Side-chain substitutions in a minibinder against a YbhB/YbcL family protein

The target was a YbhB/YbcL family Raf kinase inhibitor-like protein from Lacticaseibacillus. Its site consisted mostly of loops, with a short stretch of strand and part of a helix, and mixed hydrophobic side chains with basic ones.

Target sequence: MSSLLVSSPDFRDGHTMRYANSAWGGDQSPEIHVMGIPARTATMAVTMVDADVLGHRTLPHWVIWNIDPRDRIPSHILPGAHVNEIAGAIQGDVLGRHGYRGPKPTWLRRVTHHYVFTVYALDTRLPLPSGASYHDFMRSIHGHVLRYGSLTGLFSPANK

Starting binder, 64 residues: QTLEDRYFYEDDKYVYIFFEGKFIPIEKSNAKEAKKALSKKFNVDNLTDDQWLLLTILYFVIND

All structures and outcomes here were computed, and none rests on a binding measurement. Each variant carried two binder substitutions and was compared with the template, the best design up to that point.

Variant 1 combined Lys35Arg and Tyr59Ile. Lys35 had formed a salt bridge with target Asp93, and Tyr59 had rested on target Leu59 and Pro60. The variant was predicted to bind worse and was dropped. Arg35 kept the bridge, while Ile59 traded Pro60 for target Leu95, so losing the ring against the proline may have been the cost.

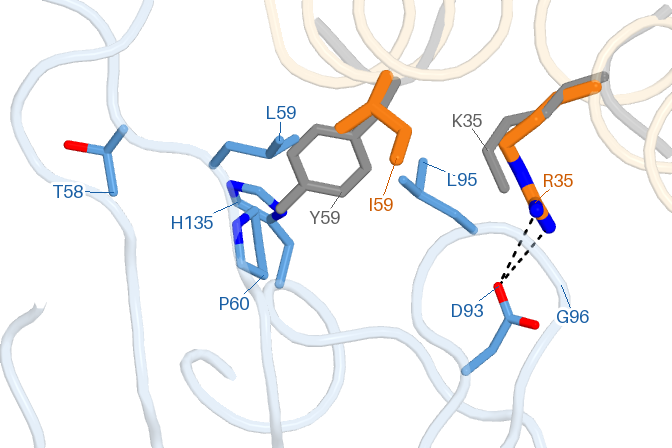
Tyr59Ile and Lys35Arg near target Leu59, Pro60, Asp93 and Leu95, with old side chains gray, new ones orange and target residues blue. These views use one predicted model apiece and draw its polar contacts as dashes; the discussion ignores those that don't recur across predictions.

Variant 2 made Asp45Ser and Phe60Met. Asp45 had paired with target Arg97, and Phe60 had covered target Val53, Leu54, Arg57 and Leu59. It underperformed badly in silico and was discarded. No reliable pose emerged, so the new contacts were unknown, though removing a charge pair and a broad ring together may have left too little anchorage.

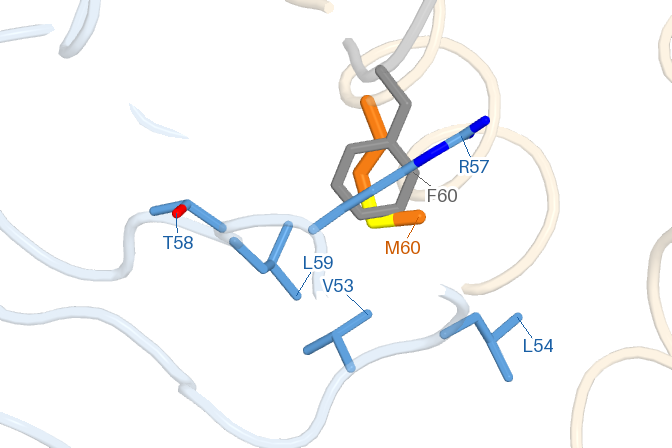
Phe60Met with target Val53, Leu54, Arg57 and Leu59.

Variant 3 introduced Gln1His and Ser39Glu. Gln1 had no stable contact, and Ser39 only grazed target Gly96. This pair was predicted to bind better and became the template. His1 lay against target His56, while Glu39 packed on target Leu95 and Gly96 and hydrogen-bonded to the Gly96 backbone. These gains apparently outweighed placing Glu39 near the like-charged target Asp93 and losing that residue's bridge to binder Lys35.

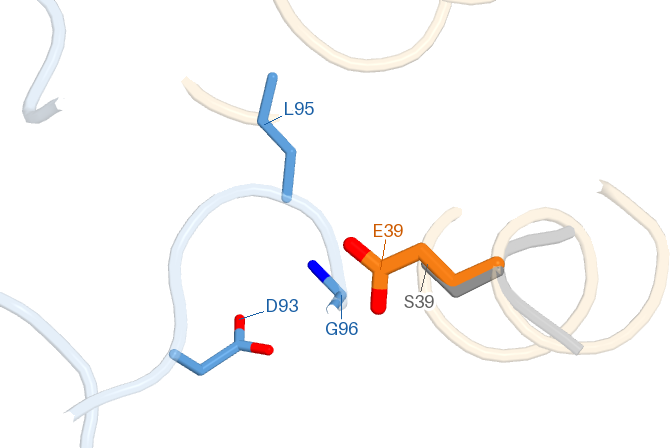
Ser39Glu with target Asp93, Leu95 and Gly96.

Variant 4 carried Tyr7Met and Val44Glu. Tyr7 had leaned on target Trp107 and Leu108; Val44 had touched target Gly96 and made a backbone hydrogen bond to target Arg101. Predicted binding was far worse, and the template stood. The pose shifted: Met7 met target Leu54, Glu44 held no lasting contact, and binder Glu4 lost its links to target His56 and Arg57. Both old residues may have helped seat the binder.

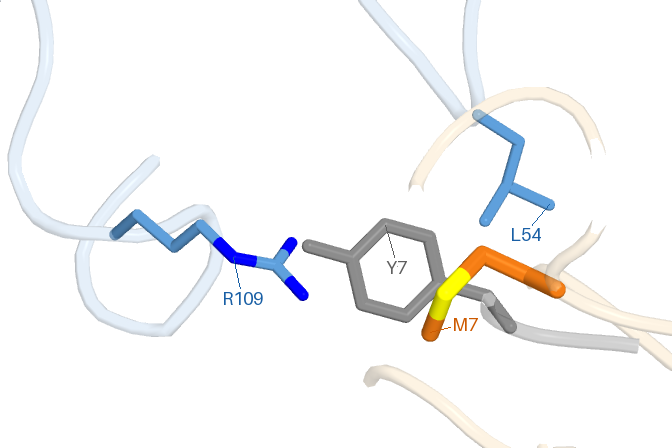
Tyr7Met with target Leu54 and Arg109, the old binder laid onto the new pose.

Variant 5 paired Asp45Thr with Phe60Val. Asp45 had bridged to target Arg97, and Phe60 had contacted target Val53, Arg57, Thr58 and Leu59. It underperformed in silico and was not kept. Thr45 offered Arg97 only a backbone hydrogen bond, and Val60 reached just target Leu54 and Arg57. Lost charge pairing or reduced coverage could each have been responsible.

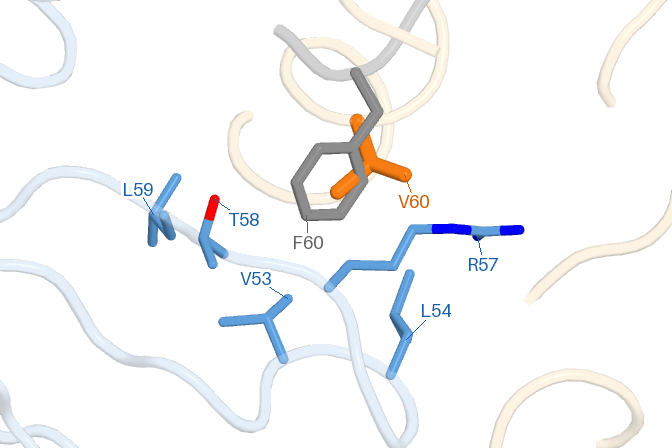
Phe60Val with target Val53, Leu54, Arg57, Thr58 and Leu59.

Variant 6 made Trp52Tyr and Leu53Glu in the third helix. Trp52 had lain against target Leu59, Leu95, Lys104 and Arg109, and Leu53 against target Leu108. The variant outperformed the template in silico and replaced it. Tyr52 kept those contacts except Leu59. Glu53 packed along target Thr106, Trp107 and Leu108, hydrogen-bonded to Thr106 and formed a salt bridge with Arg109, while binder Asp50 gained a hydrogen bond to Trp107. Polar partners probably suited this loop, although the tyrosine's share could not be separated.

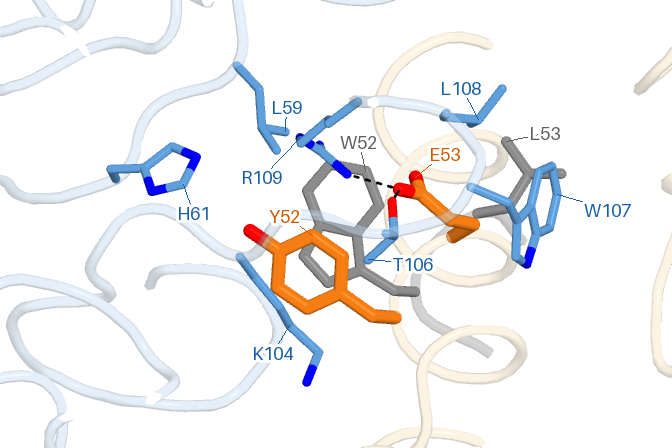
Trp52Tyr and Leu53Glu with target Leu59, Lys104, Thr106, Trp107, Leu108 and Arg109.

Variant 7 combined Tyr7Glu and Leu47Asp. Tyr7 had packed on target Trp107 and Leu108, whereas Leu47 had merely brushed target Arg101 and Lys104. It was predicted to bind worse and was set aside. Asp47 formed salt bridges with both basic residues, but binder Asp49 lost its own to Lys104, binder Glu4 switched from target Arg57 to Arg109, and Glu7 had no consistent partner. The added charge pairs seemingly did not repay these losses.

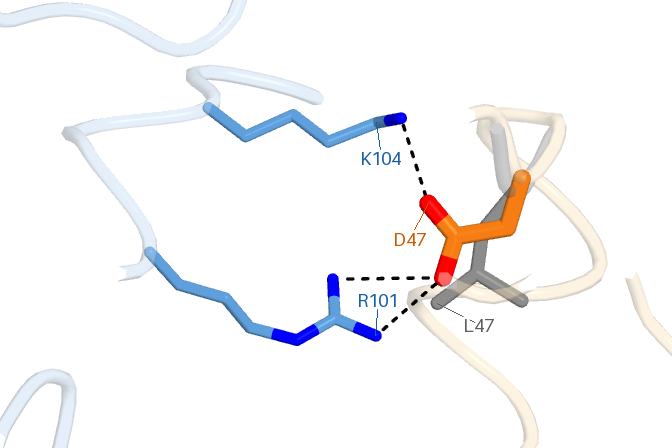
Leu47Asp with target Arg101 and Lys104.

Variant 8 introduced Asp49Thr and Leu55Tyr. Asp49 had bridged to target Lys104 and touched target Thr106; Leu55 had rested on target Leu95. In silico it underperformed by a wide margin, leaving the template unchanged. Thr49 kept only Thr106. Tyr55 still met Leu95, but binder Glu39 no longer did, which suggested crowding by the larger ring on top of the lost bridge.

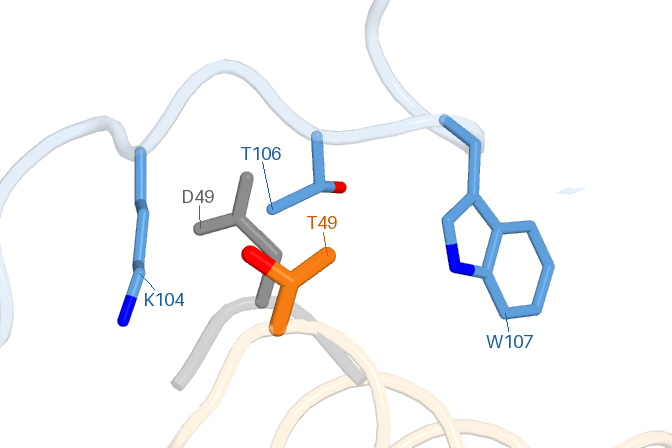
Asp49Thr with target Lys104, Thr106 and Trp107.

Variant 9 carried Arg6Tyr and Glu53Asn. Arg6 had no persistent contact, while Glu53 had engaged the target from Thr106 through Arg109. It was predicted to bind better, and both substitutions were carried forward. Tyr6 packed on target Leu108, and Asn53 retained the Thr106 hydrogen bond and Trp107 contact without the salt bridge. Binder Leu3, Glu4 and Tyr7 gained packing on target Arg109, Arg57 and Leu54, respectively. Closer seating of the first helix, now with one less positive charge facing a basic site, was a plausible explanation.

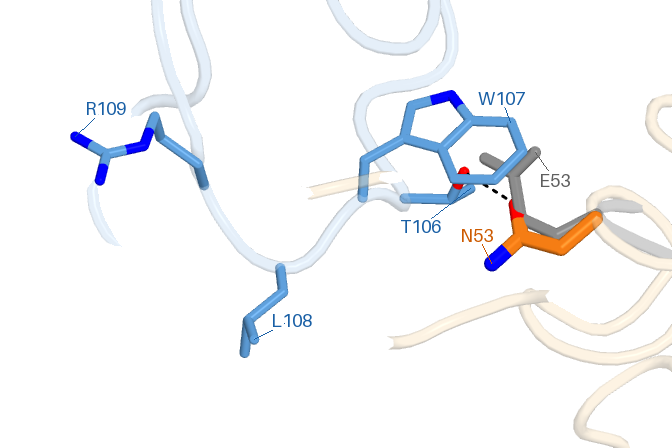
Glu53Asn with target Thr106, Trp107, Leu108 and Arg109.

Variant 10 made Tyr52Arg and Asn63Arg. In this template Tyr52 had contacted target Leu59, Leu95, Lys104 and Thr106 and hydrogen-bonded to target His61; Asn63 had touched target His135. The variant was predicted to bind far worse and was abandoned. Its placement was too uncertain to assign contacts. Replacing a central ring and adding two positive charges against a basic surface may both have hurt.

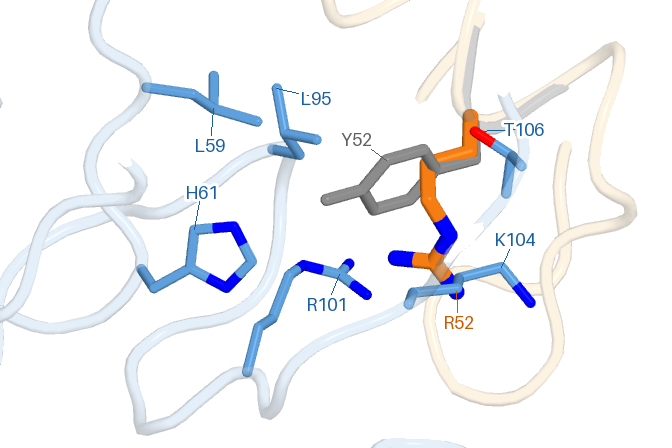
Tyr52Arg with target Leu59, His61, Leu95, Arg101 and Lys104, the variant laid onto the earlier design's pose.

Variant 11 paired Ile57Phe with Asn63Gln. Ile57 had packed on target Trp107, and Asn63 on target His135. It underperformed in silico, so the template remained. Phe57 met target Leu108 instead, and Gln63 scarcely reached His135. Neither larger side chain appeared to fit its original partner as well.

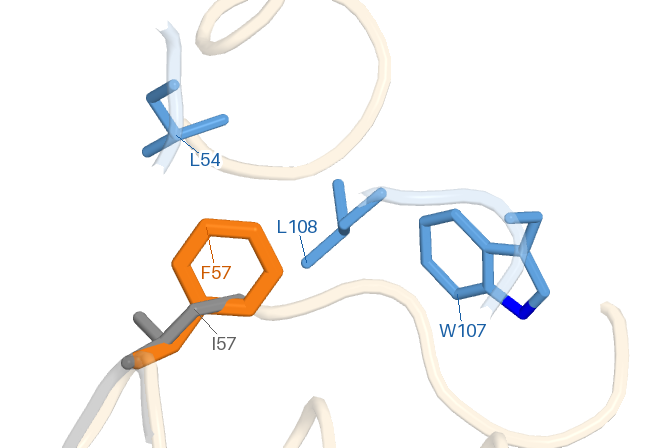
Ile57Phe with target Leu54, Trp107 and Leu108.

Variant 12 combined Asp45Tyr and Asn53Phe. Asp45 had paired with target Arg97, while Asn53 had hydrogen-bonded to target Thr106 and touched target Trp107. Predicted binding was worse, and neither substitution was kept. Tyr45 lay on target Pro79 and Arg97, Phe53 lay on target Leu108, and binder Leu3 lost its packing. The rings probably could not make up for two specific polar interactions.

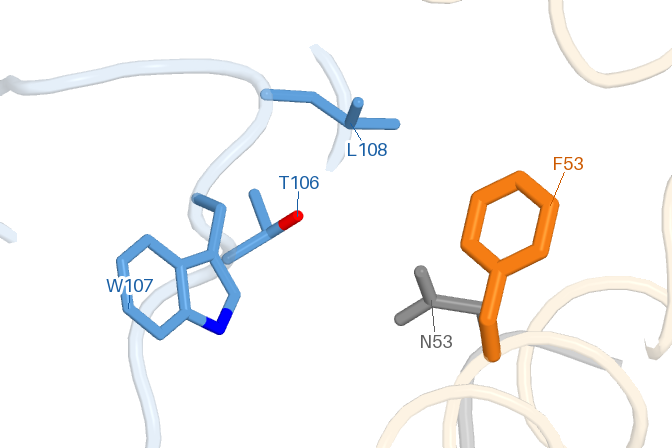
Asn53Phe with target Thr106, Trp107 and Leu108.

Variant 13 introduced Phe8Leu and Phe60Gln. Phe8 had lightly touched target Leu54 and Arg57, and Phe60 had packed on target Val53 and Arg57. It underperformed severely in silico and was dropped. Leu8 had no dependable contact, Gln60 kept only Arg57, and binder Tyr7 lost its Leu54 contact and its hydrogen bond to the target Leu108 backbone. A polar amide likely suited the hydrophobic patch poorly, and the first helix seemed to loosen too.

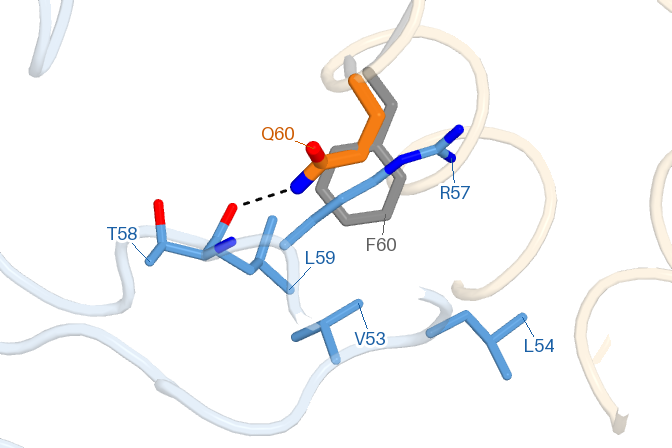
Phe60Gln with target Val53, Leu54 and Arg57.

Variant 14 made Phe8Tyr and Phe60Ile, again replacing the rings that had grazed target Leu54 and Arg57 and packed on target Val53 and Arg57, respectively. It was predicted to bind worse and was not adopted. Tyr8 packed on Leu54, and Ile60 on all three residues, though binder Glu4 lost its packing on Arg57 and binder Tyr52 lost target Thr106. The contacts did not clearly explain the result.

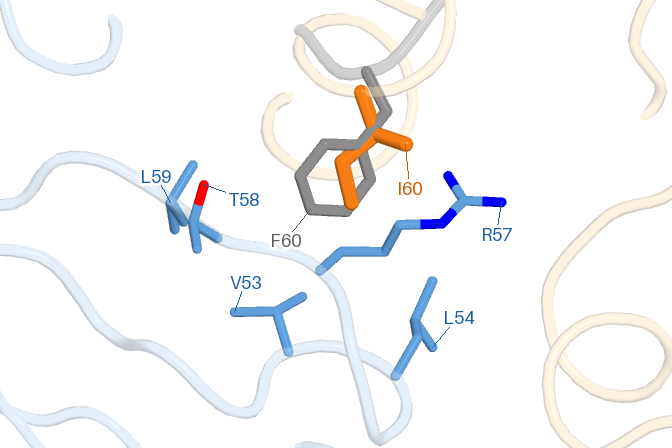
Phe60Ile with target Val53, Leu54 and Arg57.

Variant 15 carried Leu3Phe and Val44Ile. Leu3 had touched target Leu54 and Arg109; Val44 had met target Gly96 and made a backbone hydrogen bond to target Arg101. It performed about equally in silico, and the template was retained. Both kept their contacts, with Phe3 adding target Trp107 and Leu108, and Ile44 adding target Arg97. These positions seemed to tolerate extra hydrophobic bulk without profiting from it.

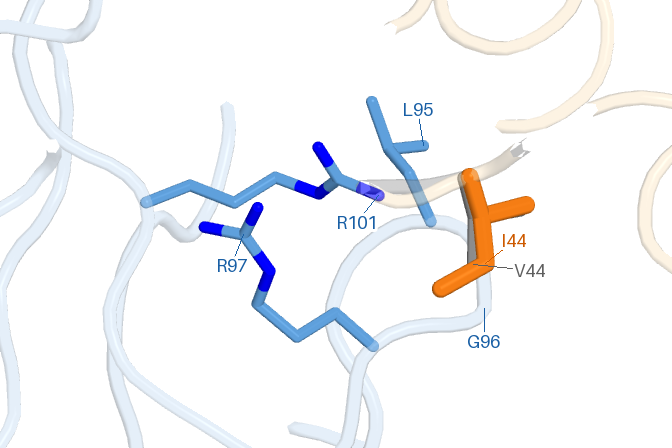
Val44Ile with target Gly96, Arg97 and Arg101.

Variant 16 paired Tyr7Ile with Tyr59Asn. Tyr7 had packed on target Leu54, Trp107 and Leu108 and hydrogen-bonded to the Leu108 backbone. Tyr59 had rested on target Leu59, Pro60 and His135 and hydrogen-bonded to His135. The variant was predicted to bind much worse and was discarded. Ile7 kept only Leu108 packing, and Asn59 made only glancing contacts. Each tyrosine had supplied both a broad face and a hydrogen bond, which the smaller residues apparently could not replace.

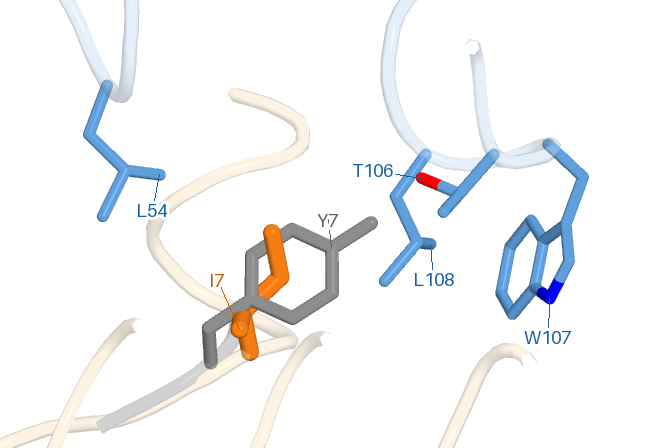
Tyr7Ile with target Leu54, Thr106, Trp107 and Leu108.

The best design overall was variant 9, which differed from the start by Gln1His, Arg6Tyr, Ser39Glu, Trp52Tyr and Leu53Asn. It was predicted to bind far better than the starting binder, with a confidently modelled interface.

Final binder: HTLEDYYFYEDDKYVYIFFEGKFIPIEKSNAKEAKKALEKKFNVDNLTDDQYNLLTILYFVIND

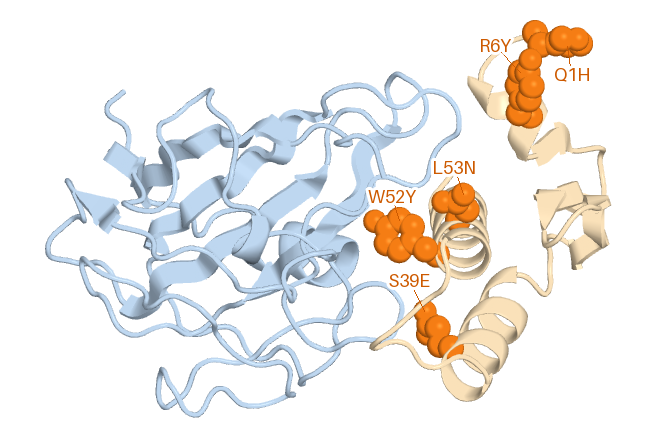
The whole final complex, with the target pale blue, the binder pale orange and side chains that differ from the start as orange spheres.

Because substitutions always came in pairs, preferences at single positions remained inferences. The predictions favored aromatic binder residues over the target's hydrophobic patches: Tyr6 and Tyr7 at Leu108, Tyr52 among Leu59, His61 and Leu95, Tyr59 at Pro60 and His135, and Phe60 at Val53 and Arg57. They favored keeping binder Glu4, Asp45 and Asp49 opposite target Arg57, Arg97 and Lys104. Hydrogen-bonding side chains suited binder position 39, facing the target Gly96 backbone, and position 53, facing target Thr106. Aliphatic residues at binder positions 44, 55 and 57, with Asn63, completed the fit.

The predictions argued against replacing binder Tyr7, Tyr59 or Phe60 with non-aromatic residues, removing the acids at 45 and 49, placing arginines at 52 and 63, or putting rings at 53, 55 and 57. Additional contacts alone did not ensure better predicted binding, especially when they displaced existing ones.